# Tuning a minibinder against a Bradyrhizobium DUF3617 protein

A phenylalanine on one loop of the target, a DUF3617 family protein from an unclassified Bradyrhizobium, had alanine, leucine and arginine from an 89-residue minibinder gathered around it. Every structure and outcome here was computed, and none was measured in a lab.

Target sequence: MNGAWATGTDQCKQVFVKKGDKISFAQFSEEFGGGFIADGNDVRSKTVRCTIMSRKETGNTIDFRAACASEIMATSVNLRLTILDPDSVSRIFPDPAFAGMELTFNRCSM

Starting binder: METKKELRRKIVSLFKKGLKTDEEIEEFVEALVKFHFLRKGLEFDPEKVSDEEFDKLRDSVASDIFKAIALVKRGLAEEAIAFFFQQYR

The predicted pose of the binder on its target:
């Protein structure tokens, strides 16, 4: 799961900036769908940083328990991802209110 | 007249503010409908878009508006933004 992930592969350079070995979020990354950067158990978006506490794999679905923090809140969250292929994942929202909602992320070649 | 880029920024800003007031929600709906016109390659011109035409477009995206508001109220603003621009590129 390590890498920088965006909603479209054609948007990777609008979402991320690489300087040397460091990858960070571009100033207007959210306008292009945003993304996340994973490095081991550290996963972050532009405004939220998470540490993976546990994972459970069932088929191609991985359930994560993570401790996440933003400027205003720290909380424990559950994240569900379906692995579509080595460079594509889908975030599933299991709440019945959002059952039809998926966010697809693609690995960027940075 | 607002450009597509300006509308994207306004939409992101409104998501980040949290869509807490009726005024913010009304501004969001207007920005979304304008963005929809521009995304389809249509000019948004008040003299060329009837109230009926505007209302039809608003109704056609009502489900996405409700989903966006629900996500934001649950603290999932970044997810709402990502979902919106995934659907409305």
């Amino acid at each position: 799961m390590n890498g920088a992930w965006a909603t479209g592969t054609d948007q990777c350079k609008q979402v991320f900036v690489k300087k040397g070995d460091k990858i960070s979020f571009a100033q207007f990354s959210e306008e292009f769908g945003g993304g996340f950067i994973a490095d081991g158990n550290d996963v972050r978006s532009k405004t939220v940083r998470c540490t993976i506490m546990s994972r459970k794999e069932t088929g191609n679905t991985i359930d994560f328990r993570a401790a996440c923090a933003s400027e205003i809140m720290a909380t424990s969250v559950n994240l569900r991802l379906t692995i579509l292929d080595p460079d594509s994942v889908s975030r599933i929202f299991p709440d019945p209110a959002f059952a039809g909602m998926e966010l697809t992320f693609n690995r960027c070649s940075m | 007249m607002e450009t597509k880029k300006e509308l994207r920024r306004k939409i992101v800003s409104l998501f980040k503010k949290g869509l807490k007031t009726d005024e913010e929600i009304e501004e969001f709906v207007e920005a979304l409908v304008k963005f929809h016109f521009l995304r389809k390659g249509l000019e948004f011109d008040p003299e060329k878009v009837s109230d009926e035409e505007f209302d039809k477009l608003r109704d056609s995206v009502a489900s996405d508006i409700f989903k966006a508001i629900a996500l934001v109220k649950r603290g999932l603003a970044e997810e709402a933004i990502a979902f919106f621009f995934q659907q409305y590129r």

That phenylalanine was Phe98, part of a hydrophobic target patch with Phe93, Met101 and Leu103 that met binder helices 3 and 4. Binder helix 1 faced the target's acidic Glu30 and Glu31. Each candidate mutated the baseline, the best binder up to that point.

## 1. Phe44Val and Ile81Met

Against the target, Phe44Val with Ile81Met made for a better predicted binder. Loop position 44 had no steady contact either way, and Met81 in helix 4 only grazed target Glu30, where isoleucine had packed. Elsewhere, binder Arg8, Lys67 and Leu71 gained packing on target Phe32, Met101 and Phe93, respectively, and binder Glu78 no longer sat near the like-charged Glu30. Those shifts may explain the gain, though neither mutation could be credited alone. Both entered the baseline.

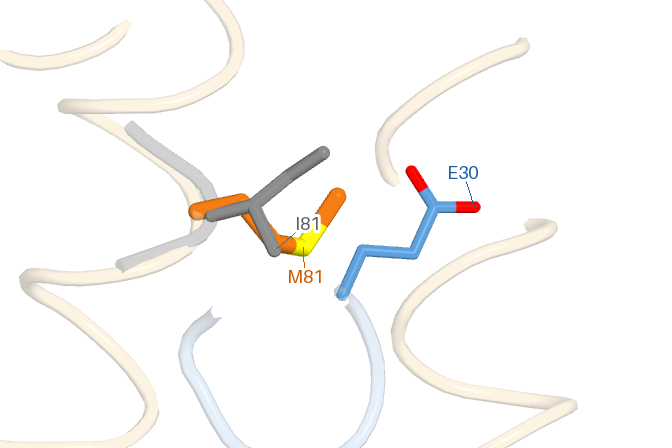
Ile81Met beside target Glu30, with the old side chain gray, the new one orange and the target blue. The close-ups each come from a single predicted structure, whose polar contacts are dashed; some don't hold up in repeat predictions, and the text doesn't count them.

## 2. Glu78His

With Glu78His, the binder likely ranked far below the baseline. Glu78, in helix 4, had hydrogen-bonded to target Ser45 and Thr47, including the Thr47 backbone, and packed on Thr47. Histidine gave all this up for a hydrogen bond to target Glu30. A carboxylate can accept bonds from hydroxyls and a backbone amide at once, which probably suited this loop.

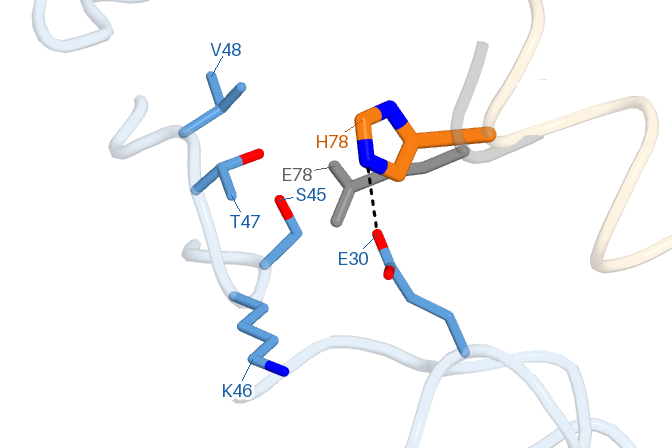
Glu78His with target Glu30, Ser45 and Thr47.

## 3. Arg8Glu

The predicted effect of Arg8Glu on binding was strongly detrimental. Arg8, in helix 1, had hydrogen-bonded to the backbone of target Glu31 and packed on Glu31 and Phe32. The candidate could not be placed reliably on the target. Glutamate cannot donate that bond, and its charge may also have been unwelcome beside Glu31.

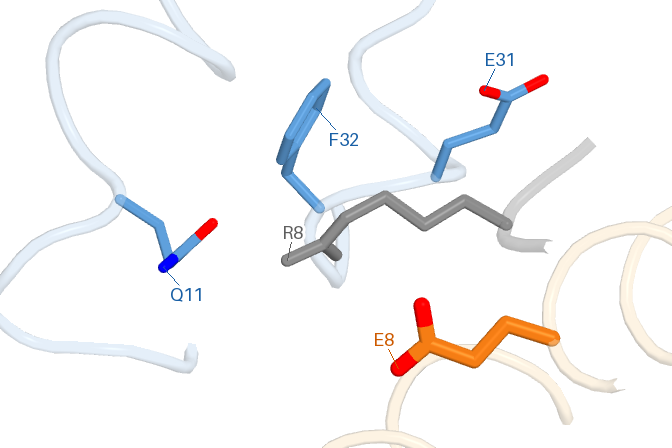
Arg8Glu near target Gln11, Glu31 and Phe32.

## 4. Ala62Ile

Versus the baseline, the Ala62Ile variant was probably the stronger binder. Neither side chain at this helix 3 position touched the target steadily, so the contacts offered no explanation. A larger hydrophobic residue might have firmed up the binder's own fold. Ile62 was carried forward.

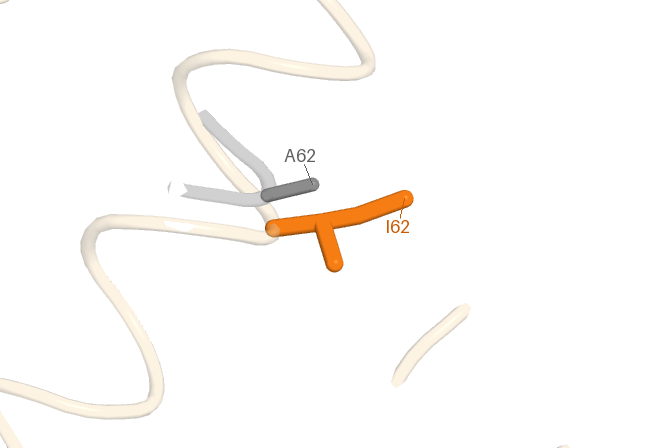
Ala62Ile, with no target residue close enough to draw.

## 5. Arg9Trp and Phe85Leu

Benchmarked against the baseline, the variant with Arg9Trp and Phe85Leu ranked far lower for predicted binding. In helix 1, Arg9's salt bridge to target Glu31 gave way to tryptophan packing. In helix 4, Leu85 kept the phenylalanine's contact with Glu31 and added target Gly33, but binder Arg8 and Val12 lost packing. Removing a positive charge from this acidic patch was a plausible cause, although the mutations were not separated.

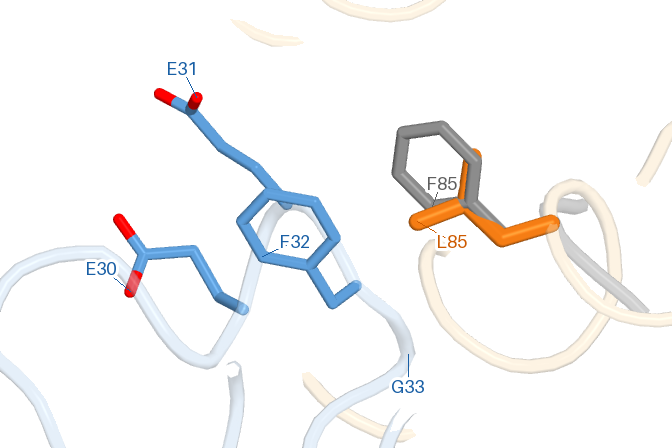
Phe85Leu beside target Glu30, Glu31, Phe32 and Gly33.

## 6. Val44Phe, Ile65Leu, Ala70Glu and Leu76Gln

Together, Val44Phe, Ile65Leu, Ala70Glu and Leu76Gln made for a much worse predicted binder, with no dependable binding arrangement. Positions 44 and 65 had lacked steady target contacts. Ala70 in helix 3 had packed on target Phe98, and loop residue Leu76 had brushed target Arg91 and Phe93. Polar side chains beside those aromatic rings may have been costly, but no single mutation could be blamed.

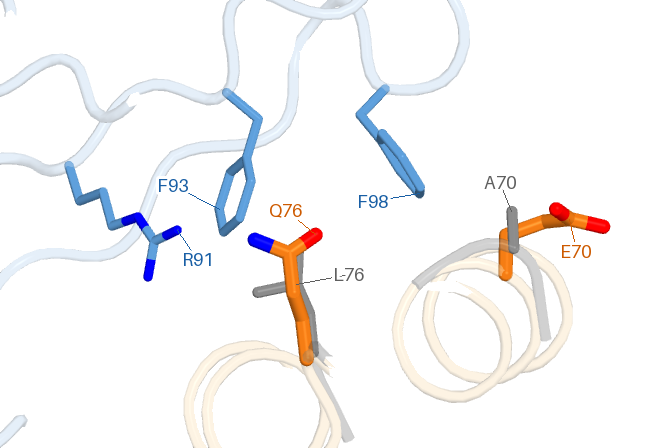
Leu76Gln and Ala70Glu near target Arg91, Phe93 and Phe98.

## 7. Arg8Met

With Arg8Met, the binder was expected to rank well below the baseline. Methionine still packed on target Glu31 but lost the backbone hydrogen bond and the contact with target Phe32. Since a neutral replacement also fared badly, repulsion alone seemed insufficient to explain the glutamate result. Arginine's reach and hydrogen-bonding tip probably mattered.

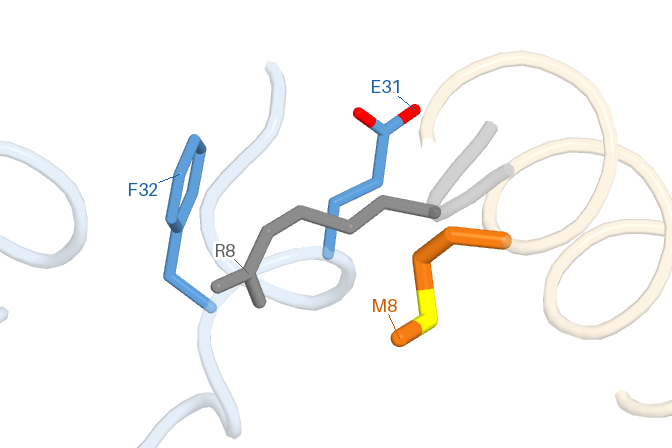
Arg8Met beside target Glu31 and Phe32.

## 8. Arg8Ser, Lys16Ile, Leu76Ile and Ala82Tyr

The computed effect of Arg8Ser, Lys16Ile, Leu76Ile and Ala82Tyr on binding was severely detrimental, leaving the binder's placement uncertain. Serine lacked Arg8's reach, and isoleucine could not replace the salt bridge from Lys16 in helix 1 to target Glu30. Leu76 had been marginal, while Ala82 in helix 4 had nestled against target Gly33 and Leu103, where tyrosine might not fit. Several of these changes could have contributed.

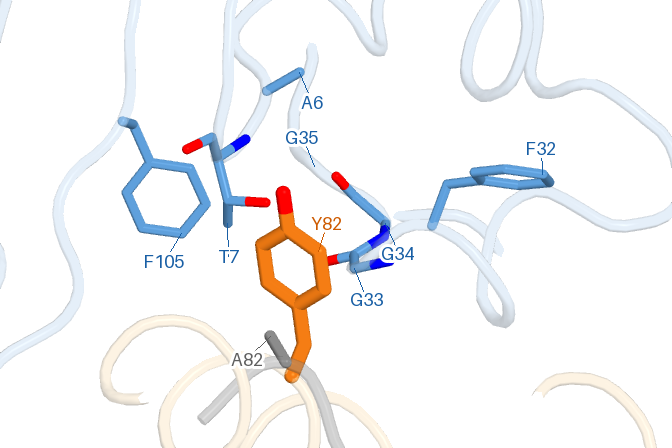
Ala82Tyr, laid onto the earlier design's pose, near target Thr7, Phe32, Gly33 and Phe105.

## 9. Leu76Met

Versus the baseline, the Leu76Met variant was probably an equally good binder. Flexible methionine packed on target Phe93, which leucine had only skimmed, and binder Glu78 gained a hydrogen bond to the backbone of target Lys46. The extra contacts brought no clear benefit, and Leu76 stayed.

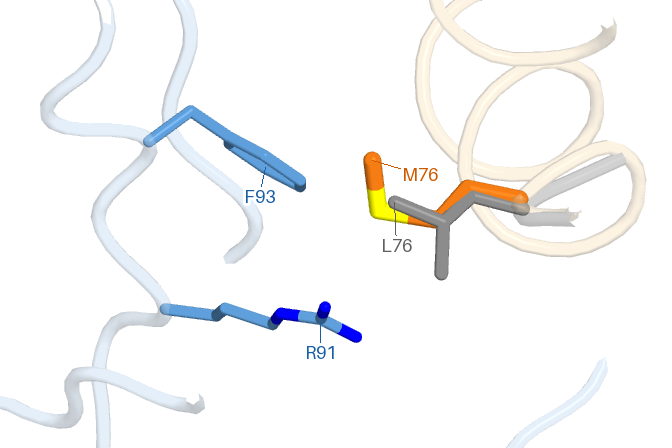
Leu76Met beside target Arg91 and Phe93.

## 10. Lys16His and Gln86Val

Set against the baseline, the variant with Lys16His and Gln86Val ranked about equally for predicted binding. His16 replaced the salt bridge to target Glu30 with a hydrogen bond. In helix 4, Gln86 had packed on target Leu103 and Thr104 and bonded to the Thr104 backbone, whereas valine packed on target Thr7. Both positions seemed to allow some change, unless opposing effects canceled. Neither mutation was kept.

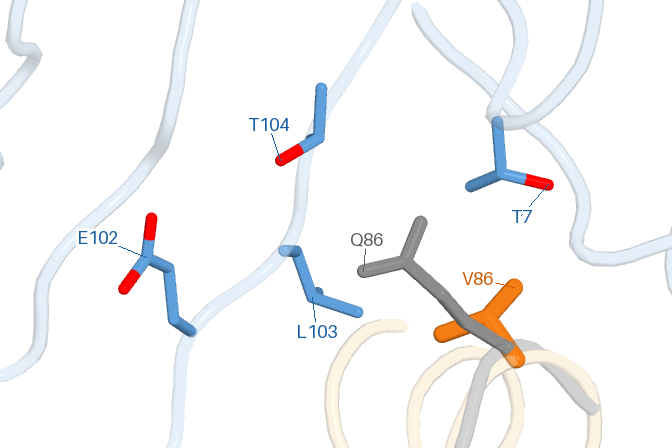
Gln86Val with target Thr7, Glu102, Leu103 and Thr104.

## 11. Phe54Tyr

Against the target, Phe54Tyr made for an essentially unchanged binder in the predictions. The mutation added a hydroxyl at a helix 3 position with no steady target contact before or after. Binder Gln86 picked up a hydrogen bond to the backbone of target Glu102, but Phe54 remained in the baseline.

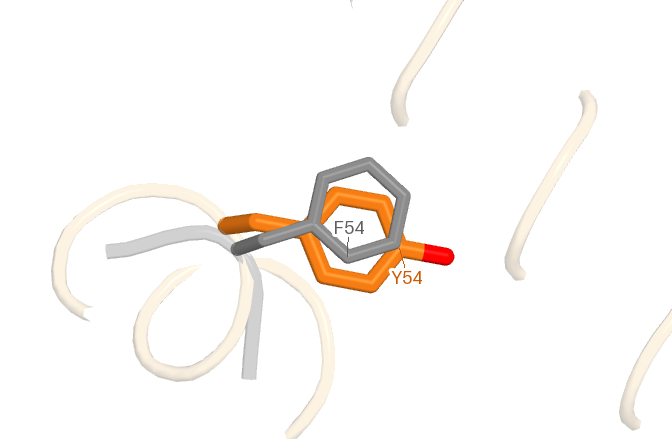
Phe54Tyr, with no target residue near enough to show.

## 12. Ala70Glu and Glu78Lys

With Ala70Glu and Glu78Lys, the binder likely ranked far below the baseline, and no trustworthy complex emerged. Glu70 put a charge where alanine had packed on target Phe98, while Lys78 could not accept the hydrogen bonds glutamate had received from target Ser45 and Thr47. Losing Glu78 had already been costly by itself, so Ala70Glu's share remained unclear.

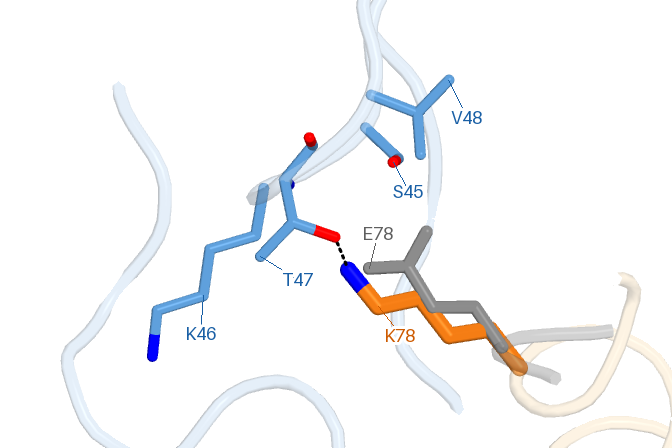
Glu78Lys near target Ser45, Lys46, Thr47 and Val48.

## 13. Val12Ile and Glu78Gln

The modelled effect of Val12Ile with Glu78Gln on binding was strongly detrimental, with no convincing placement on the target. Val12 in helix 1 had packed on target Glu30 and Glu31, and isoleucine added bulk there. Gln78 kept glutamate's shape but lost its charge and an accepting oxygen. That fitted a need for a carboxylate at target Ser45 and Thr47, though Ile12 could also have contributed.

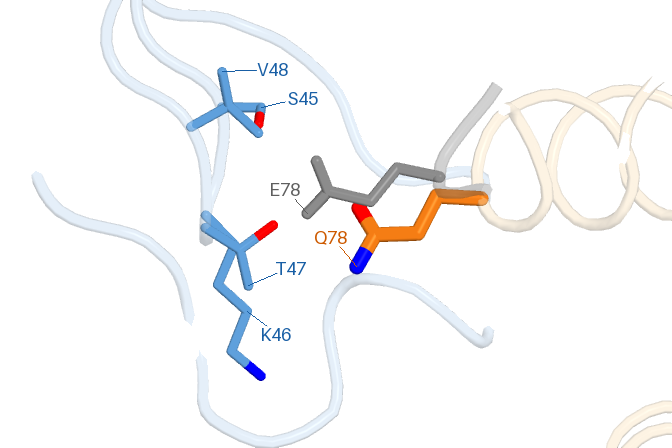
Glu78Gln near the target loop from Ser45 to Val48.

## 14. Arg39Glu, Asp45Glu, Leu57Val and Phe66Glu

Versus the baseline, the variant with Arg39Glu, Asp45Glu, Leu57Val and Phe66Glu was probably the stronger binder. Position 39 lay in helix 2, 45 in a loop, and 57 and 66 in helix 3, all without steady target contacts before or after. Elsewhere, binder Gln86 gained a hydrogen bond to the backbone of target Glu102, and binder Arg89 gained one to target Thr7. Any benefit was presumably indirect and could not be assigned to one mutation. All four joined the baseline.

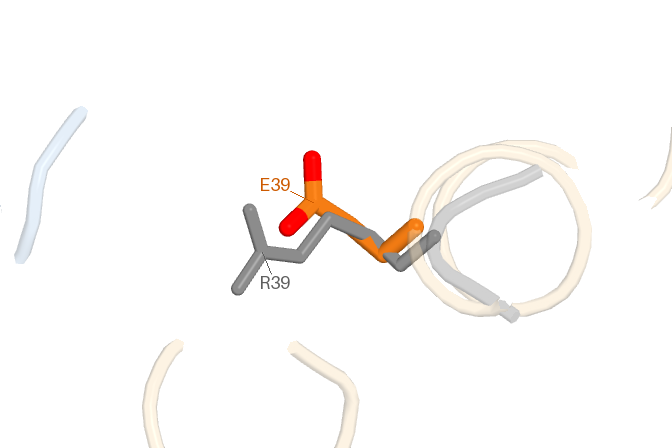
Arg39Glu, with no target residue within drawing range.

## 15. Phe83Gln and Gln86Ala

Benchmarked against the baseline, the variant with Phe83Gln and Gln86Ala ranked far lower for predicted binding, and its docking was unreliable. Phe83 in helix 4 had packed on target Met101, while Gln86 had bonded to the backbone of target Glu102 and Thr104. Valine had been tolerated at 86 in candidate 10, which cast some suspicion on the lost aromatic ring without isolating it.

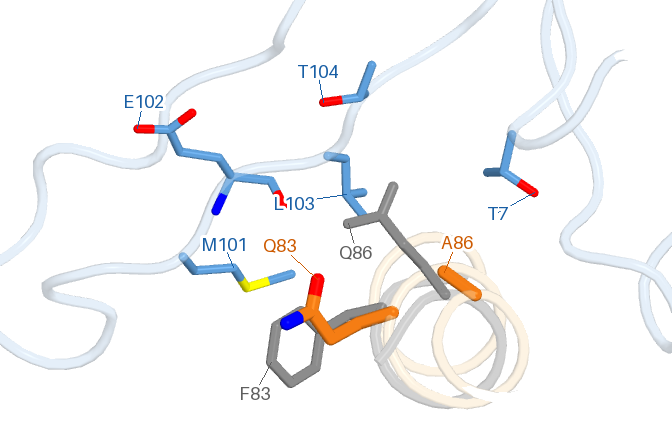
Phe83Gln and Gln86Ala near target Thr7 and Met101 through Thr104.

## 16. Leu76Met

On the updated baseline, Leu76Met left the predicted binding about unchanged. Methionine grazed target Arg91 and Phe93, as leucine had, and also brushed target Phe98. Binder Glu78 again bonded to the target's Lys46 backbone, while binder Lys67 lost its packing on target Met101. Either hydrophobic side chain seemed adequate at this edge, and leucine was retained.

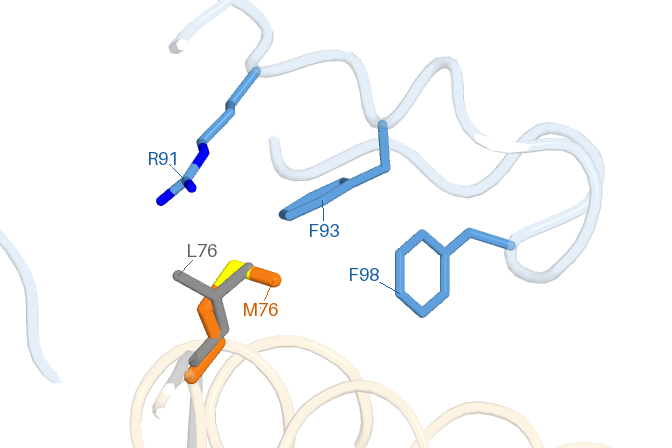
Leu76Met with target Arg91, Phe93 and Phe98.

## 17. Ile65Leu

With Ile65Leu, the binder likely ranked alongside the baseline. Neither isomer made steady target contact from this helix 3 position, and Ile65 stayed. The result suggested that this mutation had not driven the drop in candidate 6, although the background differed.

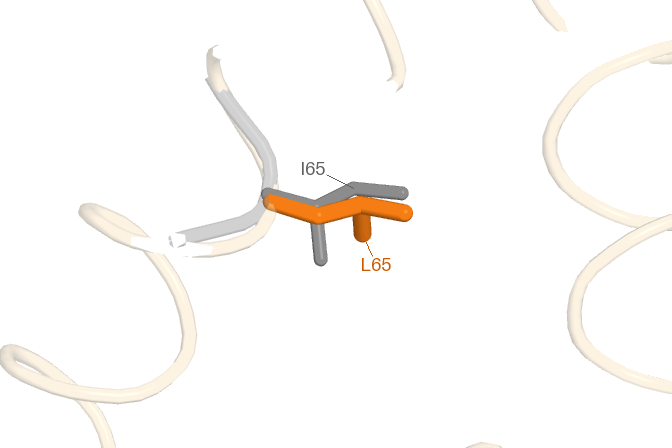
Ile65Leu, with no target residue close enough to appear.

## 18. Arg8Lys, Ile62Gln, Asp64Ile and Phe83Val

The predicted effect of Arg8Lys, Ile62Gln, Asp64Ile and Phe83Val on binding was heavily detrimental. Lys8 kept the positive charge and packed on target Glu31, yet lost the backbone hydrogen bond and target Phe32, much as methionine had. Val83 still packed on target Met101 and added Leu103. Positions 62 and 64 in helix 3 made no steady target contact, though Gln62 removed the previously helpful isoleucine. Charge alone seemed unable to reproduce arginine's contacts, but the other mutations may have shared in the loss.

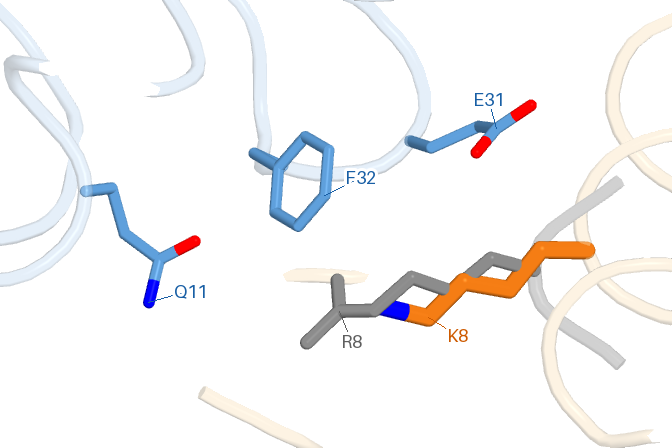
Arg8Lys near target Gln11, Glu31 and Phe32.

## What this target wants

The best design was candidate 14, which carried Arg39Glu, Phe44Val, Asp45Glu, Leu57Val, Ala62Ile, Phe66Glu and Ile81Met. It was predicted to bind far better than the starting binder, with a confidently modelled interface.

Final binder: METKKELRRKIVSLFKKGLKTDEEIEEFVEALVKFHFLEKGLEVEPEKVSDEEFDKVRDSVISDIEKAIALVKRGLAEEAMAFFFQQYR

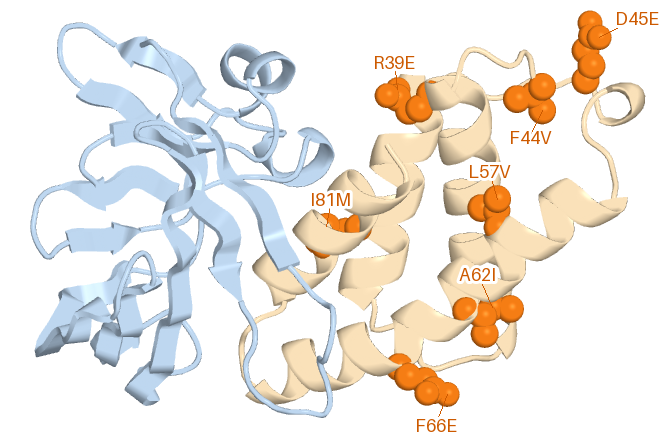
The final complex, with the target pale blue, the binder pale orange and side chains that differ from the start as orange spheres.

The predictions most clearly favored two binder residues: Arg8, reaching the target's Glu31 backbone and Phe32, and Glu78, accepting hydrogen bonds from target Ser45 and Thr47. Every candidate that replaced either fared much worse.

With less direct evidence, they favored binder Arg9 and a hydrogen-bond donor at 16 opposite target Glu31 and Glu30, supported by packing from binder Val12 and Phe85. The target's hydrophobic patch appeared to suit binder Leu71 and Phe83, small side chains at 70 and 82, and leucine or methionine at 76. Around its rim, binder Arg74 and Glu79 paired with target Asp95 and Arg91, while binder Lys67, Gln86 and Arg89 bonded to the target backbone.

Polar replacements at binder positions 70, 76 and 83 and bulk at 82 looked worth avoiding, though each was tested only alongside other mutations. The predicted gains came from candidates that preserved the anchoring side chains and changed positions at or beyond the edge of the interface.